# Designing a minibinder against carboxymuconolactone decarboxylase

The binder covers a mostly helical surface of a bacterial carboxymuconolactone decarboxylase. Alanine, isoleucine and phenylalanine side chains form a nonpolar patch there, accompanied by a glutamine and by aspartates and arginines in the helices and adjoining loops. The 87-residue minibinder meets this surface mainly through its second helix and fourth strand.

Target sequence: MSRYENYSGRIVPRSAPFPDDIQQALDAIMRGNPPLVLFTTLARDPRLFFKFFAAGLLDRGNLTIRQREIVIDRITAQCGAEYEWGVHVATFAEAARLSGEQIRSLTSGTPDDTCWTDSERLLIRLCDSLHADCDVPEQLWDQLATTFTPEAILELLMLAGNYRTVSYLVRSLRLPTEPGAASFADYSGDTAGCTA

Starting binder sequence: SELDALIERIRNILSKVSGVTLELDFEGLKIKASRDGKKFEANVINENGKSHDITLKDESDDDDEDEIDELLESFLRVLRVTIQVLQ

Predicted starting complex, target first:
């Protein structure tokens, strides 16, 4: 059976049946729901599939779920990766305690928006600096080093890079958005030049 | 990493011993992992009571030691993903 007849993306994902290890990993990840197209696309190559998840940073580490989702949502929004951004907002915003105003700020706003604490503004500035320059200037570095442990900073950098990689995948492969994912249209409504 | 160390410990035991069940605590998860011949099983349960079972087995009649080693590696990859998801 081909789930993907008339599929609009650039690389047709692998269809069931999957190898046993891929199937059981998908069952663990999806908890009985149909697998995401990103995952079934990666399942074309089990080596890439398992490397993708082995490099994942959604496990317990040096960041809270809120800090992690701030970075993920900001980076994916900046990359225009609505597929990944929308899955993360729908899945994790409540657990991360992100308000609609905060999600809108991550999507189309700036770190100067008033809905953030000082440390959260540093995370957004970090994402913006990495996106613009692939680097962190000295003043921002000093603020990060004062606020976060070295281990947390390492994880922040790796997380931002990881979700830029995911953004390449979902955008370049033209993955169709998932049912129930959030959309940029629901959180874009503010003109960047009009609020201050 | 601590997850790498855990996976390596499980690999070392299950590659050598059949008929064993390991019970481990890892970062708030309770993990059971076992081998019975050509069958590898695990259960992972988190602090919230969410759990997932893993079963990989070779149903062929052939006893191929290289096939068993490949099955163990597949089992460990699934176990790693399961631990990551339930954290």
């Amino acid at each position: 059976m081909s789930r993907y007849e008339n599929y609009s993306g650039r690389i047709v994902p692998r269809s069931a049946p999957f190898p046993d290890d891929i199937q059981q990993a998908l069952d663990a990840i999806m908890r009985g729901n149909p697998p995401l197209v990103l995952f079934t696309t990666l399942a074309r190559d089990p080596r890439l599939f398992f490397k993708f998840f082995a490099a994942g940073l959604l496990d317990r580490g040096n960041l809270t779920i809120r800090q992690r989702e701030i970075v993920i949502d900001r980076i994916t929004a900046q990359c225009g990766a609505e597929y990944e951004w929308g899955v993360h907002v729908a899945t994790f915003a409540e657990a991360a305690r992100l308000s609609g105003e905060q999600i809108r700020s991550l999507t189309s706003g700036t770190p100067d928006d008033t809905c953030w604490t000082d440390s959260e503004r540093l995370l957004i500035r970090l994402c913006d600096s990495l996106h613009a320059d692939c680097d962190v200037p000295e003043q921002l570095w000093d603020q990060l080093a004062t606020t976060f442990t070295p281990e947390a900073i390492l994880e922040l950098l790796m997380l931002a890079g990881n979700y830029r990689t995911v953004s390449y995948l979902v955008r370049s492969l033209r993955l169709p958005t998932e049912p129930g994912a959030a959309s940029f249209a629901d959180y874009s409504g503010d003109t960047a030049g009009c609020t201050a | 990493s601590e997850l790498d160390a855990l996976i390596e410990r499980i690999r070392n035991i299950l590659s050598k011993v059949s008929g064993v069940t390991l019970e481990l605590d890892f970062e708030g998860l309770k993990i059971k992992a076992s081998r019975d011949g050509k069958k590898f099983e695990a259960n992972v349960i988190n602090e919230n009571g969410k759990s997932h079972d893993i079963t990989l087995k070779d149903e062929s009649d052939d006893d191929d030691e290289d096939e068993i080693d490949e099955l163990l590696e597949s089992f460990l990859r699934v176990l790693r993903v399961t631990i990551q998801v339930l954290q």

All structures and outcomes described here come from computation, and none has been measured. Each step mutates the baseline, meaning the best design so far, and its mutations carry forward only if the variant is superior. Mutations always refer to the binder.

## Charged contacts on the helix, strand and loops

Step 1 introduces p.Ser51Glu/p.Arg77Met. Binder Ser51, on strand 4, has no lasting contact with the target, while Arg77, on helix 2, forms a salt bridge with target Asp21 and rests against target Phe50. The variant is far inferior by the score. It cannot be placed reliably on the target, so its contacts are unknown. Loss of the salt bridge is a plausible cause, although the new glutamate may share the blame.

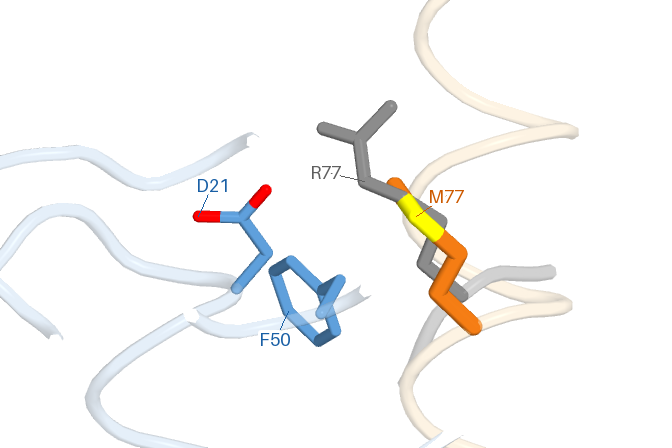
The p.Arg77Met site, with the old side chain in gray, the new one in orange, and target Asp21 and Phe50 in blue. Each close-up shows one of several predicted models, with close polar atoms joined by dashes; the text goes by what most predictions agree on, which may be fewer bonds.

Step 2 makes p.Glu27Gln/p.Lys50Glu. Binder Glu27, in a loop, has a backbone hydrogen bond to target Arg60, and binder Lys50, on strand 4, only grazes target Arg31. This pair is superior by the score and enters the baseline. Binder Gln27 keeps the backbone bond, Glu50 forms a salt bridge with target Arg31, and binder Gln84 gains contact with target Asp59. Turning like charges into opposite ones probably helps, though this step does not separate the mutations.

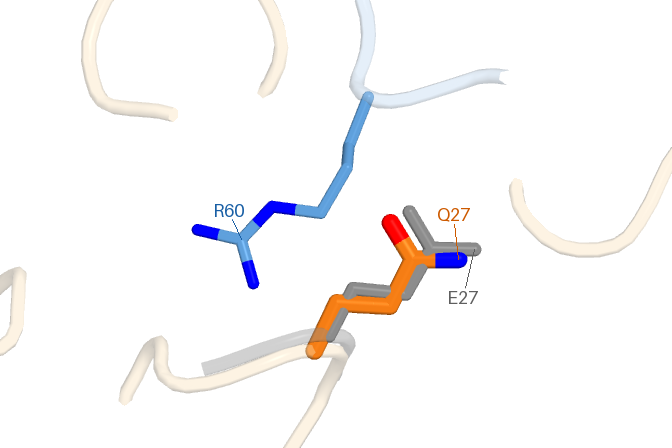
The p.Glu27Gln site beside target Arg60.

## Side chains facing the target helix from Asp20 to Ile29

Step 3 combines p.His52Ala/p.Leu86Val. On binder strand 4, His52 lies against target Asp27 and Ala28; on helix 2, Leu86 brushes target Arg31. By the score, the result is far inferior to the baseline. No dependable binding arrangement emerges. Both side chains shrink, and removing the ring may matter more because it has the closer contact.

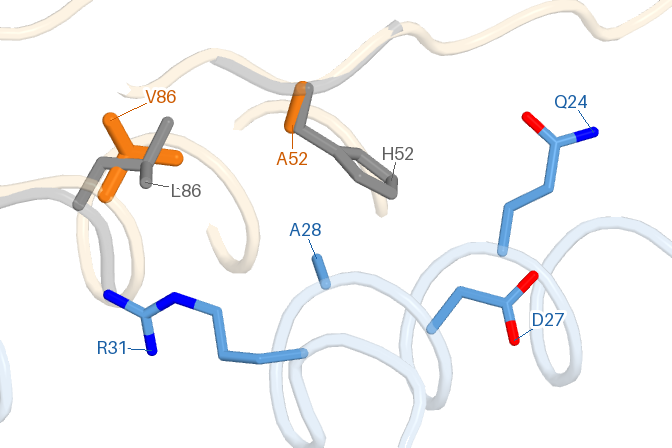
The p.His52Ala/p.Leu86Val variant laid onto the earlier design's pose, with target Gln24, Asp27, Ala28 and Arg31.

In step 4, p.Val78Ile alters a helix 2 valine that sits against target Asp21, Gln24 and Phe50. The variant proves far inferior by the score. Isoleucine still meets target Asp21 and Gln24 but leaves Phe50, and binder Leu56 and Ser74 both lose their hold on target Asp21. The site seems too tight for an extra carbon, so even a conservative replacement can disturb its neighbors.

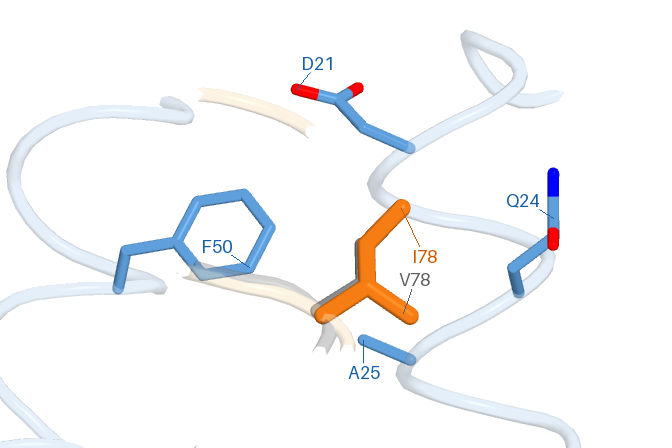
The p.Val78Ile site among target Asp21, Gln24, Ala25 and Phe50.

Step 5 tests p.Asp53His on strand 4, where the aspartate makes only glancing contact with target Gln24. The score is essentially unchanged, and the baseline stands. Histidine is just as loosely engaged, which suggests that charge and shape matter little here.

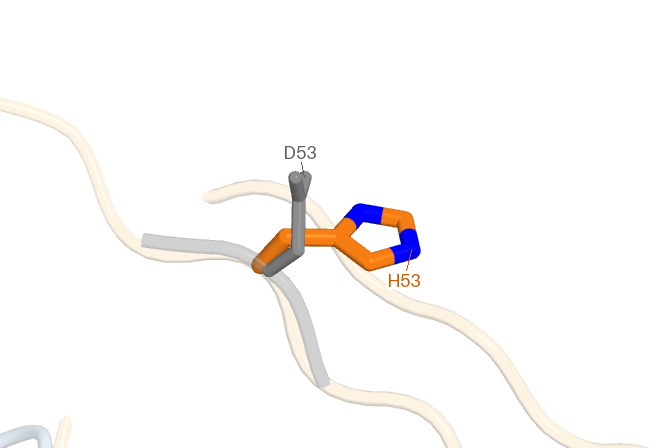
The p.Asp53His site, with no target residue near enough to be drawn.

Step 6 applies p.Thr82Phe to a helix 2 threonine that touches target Ala28. It is inferior by the score. Phenylalanine keeps that contact and binder Val81 gains target Ala25, but binder Gln87 loses a hydrogen bond to the backbone of target Arg60. Accommodating the large ring may shift the helix enough to loosen the binder's terminus.

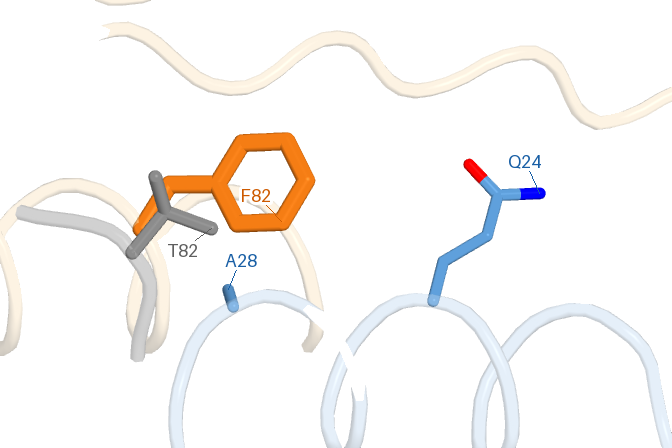
The p.Thr82Phe site with target Gln24 and Ala28.

Step 7 brings in p.Glu50Pro/p.Arg77Ala. Binder Glu50 and Arg77 form salt bridges with target Arg31 and Asp21, respectively. The score marks this variant as far inferior. Proline still touches target Arg31 and alanine target Phe50, but neither can pair with a charge, and the backbone bond from binder Gln27 to target Arg60 also disappears. Lost electrostatic attraction is a likely explanation, and proline, which lacks a backbone amide hydrogen, may also distort the strand.

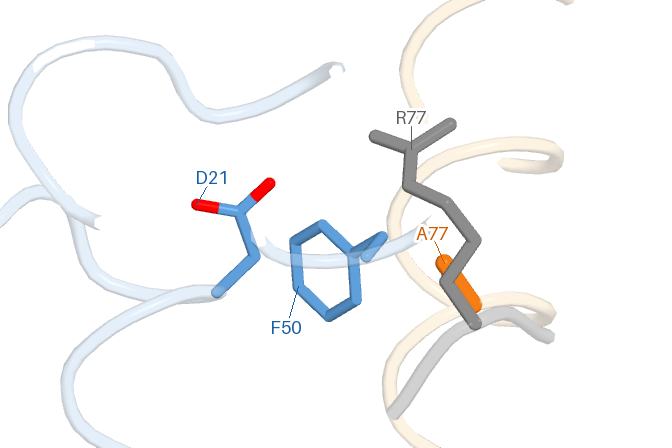
The p.Arg77Ala site with target Asp21 and Phe50.

Step 8 is p.Leu56Asn, at a strand 4 leucine that leans on target Asp20 and Asp21. The design comes out far inferior by the score. Asparagine only skims target Asp20 and Gln24. Binder Lys57 gains a backbone hydrogen bond to target Asp20, but binder Ser74 loses its hydrogen bond to target Asp21, and binder Val78 parts from target Phe50. Even acidic residues offer carbon atoms for packing, and leucine apparently covers them in a way that supports the nearby contacts.

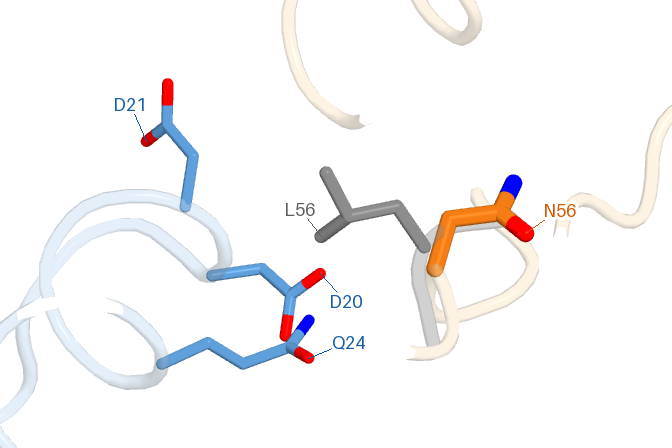
The p.Leu56Asn site near target Asp20, Asp21 and Gln24.

Step 9 pairs p.Arg77Met/p.Thr82Phe on helix 2. The arginine bridges to target Asp21 and touches Phe50, while the threonine meets target Ala28. By the score, the combination is far inferior. The new side chains retain target Phe50 and Ala28, and binder Val81 gains target Ala25, but the salt bridge is gone and binder Val78 loses target Gln24. Since p.Thr82Phe alone costs less in step 6, the arginine appears to supply something methionine cannot, most likely its charge.

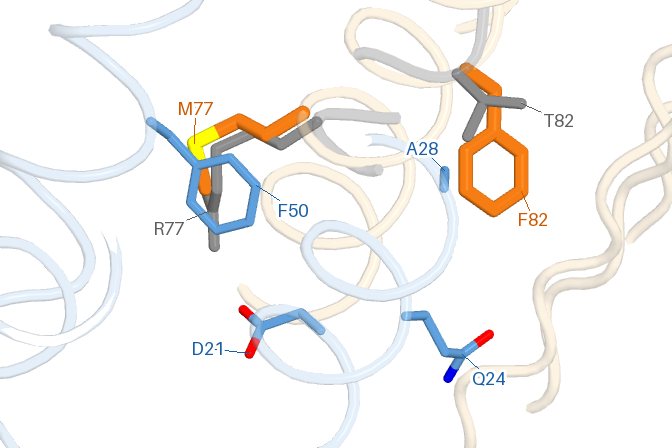
The p.Arg77Met/p.Thr82Phe sites with target Asp21, Gln24, Ala28 and Phe50.

## The binder's C-terminus and the target loops

Step 10 introduces p.Val85Ile/p.Gln87Arg. Binder Val85, on helix 2, contacts target Ala28 and Ile29 and has a backbone hydrogen bond to target Arg31. The binder's terminal Gln87 lies against target Asp59 and Arg60, bonding to the latter's backbone. The variant is inferior by the score. Isoleucine keeps target Ile29 and Arg31 but loses Ala28, while arginine gains a salt bridge to target Asp59 and gives up Arg60. The new charge pair seemingly does not repay the lost contacts, though either mutation could be responsible.

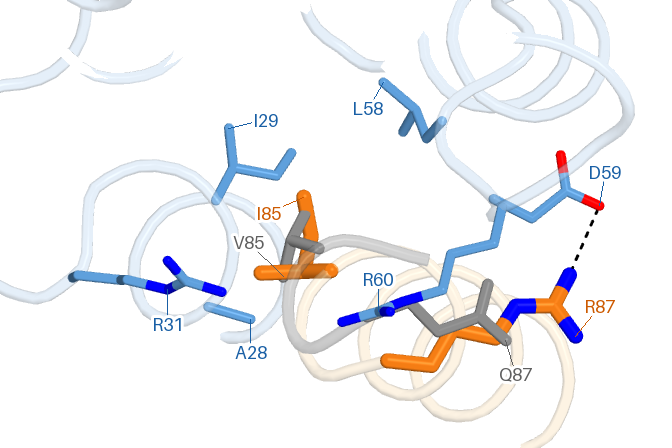
The p.Val85Ile/p.Gln87Arg sites with target Ala28, Ile29, Arg31, Leu58, Asp59 and Arg60.

In step 11, p.Gln84Glu changes a helix 2 glutamine that rests on target Leu58 and Asp59 in the current baseline. The score rates it inferior. Glutamate has almost the same shape and keeps these contacts, but it places a negative charge beside target Asp59, making repulsion the likely cause.

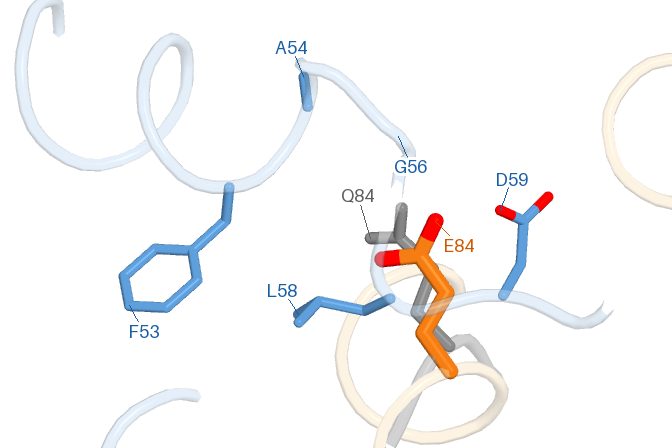
The p.Gln84Glu site with target Phe53, Ala54, Gly56, Leu58 and Asp59.

## The surface around target Ala28

Step 12 makes p.His52Phe/p.Thr82Val. The strand 4 histidine covers target Asp27 and Ala28, and the helix 2 threonine also meets that alanine. The result is superior by the score, and both mutations carry forward. Binder Phe52 keeps the histidine's partners and adds target Gln24, binder Val82 only grazes target Ala28, and binder Val81 gains target Ala25. A larger, less polar ring may cover this helix better, but its contribution cannot be separated from the valine's.

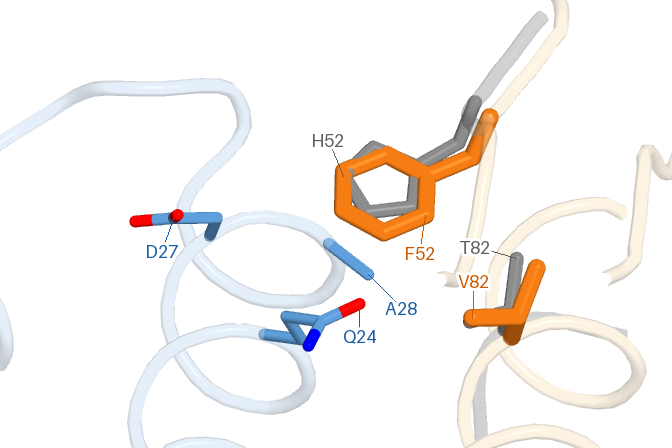
The p.His52Phe/p.Thr82Val sites with target Gln24, Asp27 and Ala28.

Step 13 tests p.Leu86Tyr at the end of helix 2, where leucine scarcely reaches target Arg31. Superior by the score, this variant becomes the baseline. Tyrosine settles against target Ala28 and Arg31, and binder Glu47 regains the salt bridge to target Arg60 seen in the starting design. The longer aromatic side chain probably fills space that leucine leaves open, and its flat face suits an arginine neighbor.

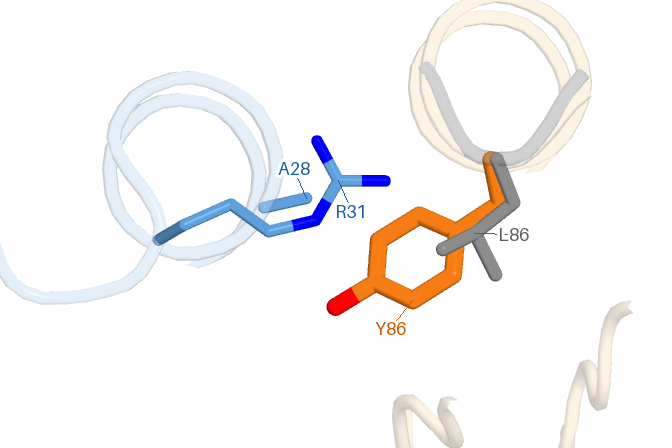
The p.Leu86Tyr site beside target Ala28 and Arg31.

Step 14 combines p.Glu67Ala/p.Val85Ala on helix 2. Binder Glu67 has no persistent target partner, whereas Val85 touches target Ala28 and Ile29 and bonds through its backbone to target Arg31. The variant is about level with the baseline by the score and is not kept. Binder Ala85 preserves the backbone bond but loses the side-chain contacts, while binder Val82 closes in on target Ala28, perhaps compensating.

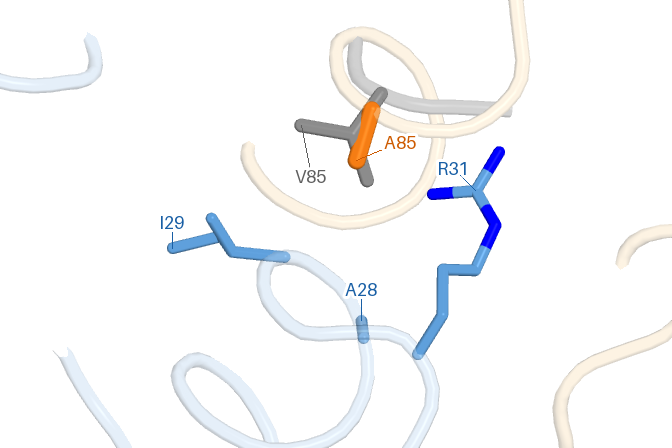
The p.Val85Ala site with target Ala28, Ile29 and Arg31.

## The rim and outlying positions

Step 15 applies p.Arg9Lys to a helix 1 residue with no regular target contact. The score hardly moves, so arginine stays. Lysine likewise remains off the interface, consistent with a neutral exchange. The salt bridge from binder Glu47 to target Arg60 disappears, for no reason evident in the contacts.

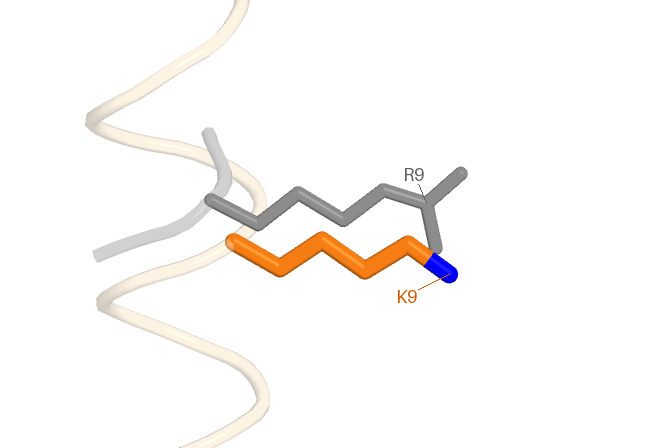
The p.Arg9Lys site, with no target residue close enough to show.

Step 16, p.Glu50Lys, restores the starting residue on strand 4, where glutamate pairs with target Arg31. The reversal is inferior by the score, and the baseline keeps glutamate. Lysine finds no stable partner, as expected for a positive side chain near an arginine. This isolates one mutation from step 2 and supports a role for that salt bridge in predicted binding.

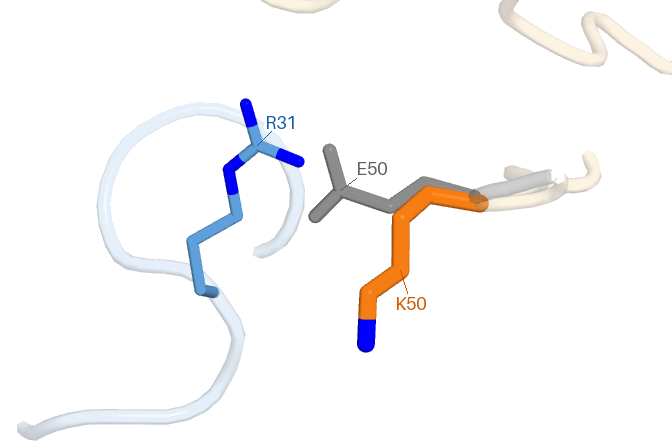
The p.Glu50Lys site beside target Arg31.

Step 17 introduces p.Asp61Pro/p.Arg80His. Binder Asp61 sits in a loop without sustained target contact, and Arg80, on helix 2, rests on target Ala54. By the score there is no appreciable difference, and neither mutation is retained. Proline stays clear of the target and histidine maintains the alanine contact, suggesting that this packing does not require arginine.

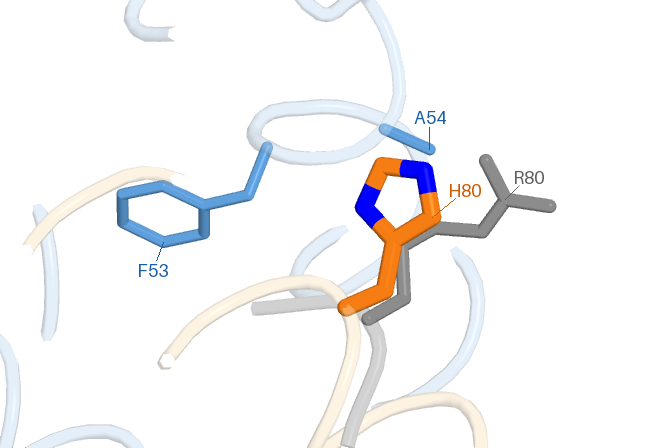
The p.Arg80His site with target Phe53 and Ala54.

## The interface as a whole

The best design is the one from step 13, carrying p.Glu27Gln/p.Lys50Glu/p.His52Phe/p.Thr82Val/p.Leu86Tyr. It is far superior to the start by the score, and its interface is predicted with confidence.

Final binder sequence: SELDALIERIRNILSKVSGVTLELDFQGLKIKASRDGKKFEANVINENGESFDITLKDESDDDDEDEIDELLESFLRVLRVVIQVYQ

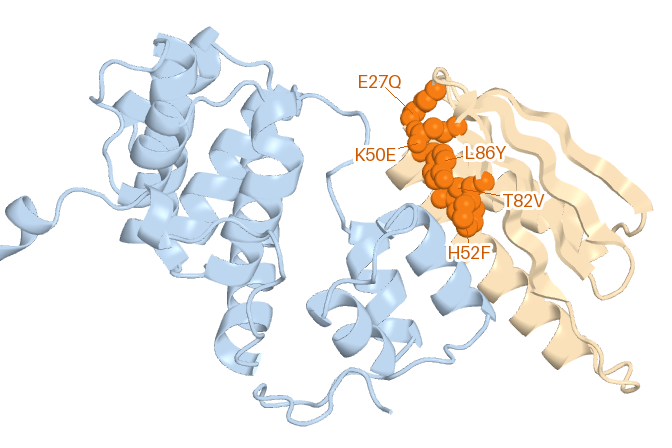
The final complex, with the target in pale blue, the binder in pale orange, and side chains that differ from the start as orange spheres.

The predictions favor a binder that combines close nonpolar packing with complementary charges. Around target Asp21 and Phe50, they favor the binder's hydrophobic Leu56, compact Val78 and positive Arg77, with Ser74 supplying a hydrogen bond. Around target Ala28 and Arg31, they favor the binder's negative Glu50 and aromatic Tyr86, together with Phe52 and a small Val82, which are tested only as a pair. Binder Val81 spans the nonpolar patch but is never varied, and neutral glutamines suit binder positions 84 and 87.

The changes to avoid, by the same predictions, are extra bulk at binder position 78, a large ring at 82, a short polar residue at 56, and loss of the charge at 77. Shrinking binder positions 52 and 86 together is also disfavored, as is placing a like charge beside target Arg31 or Asp59.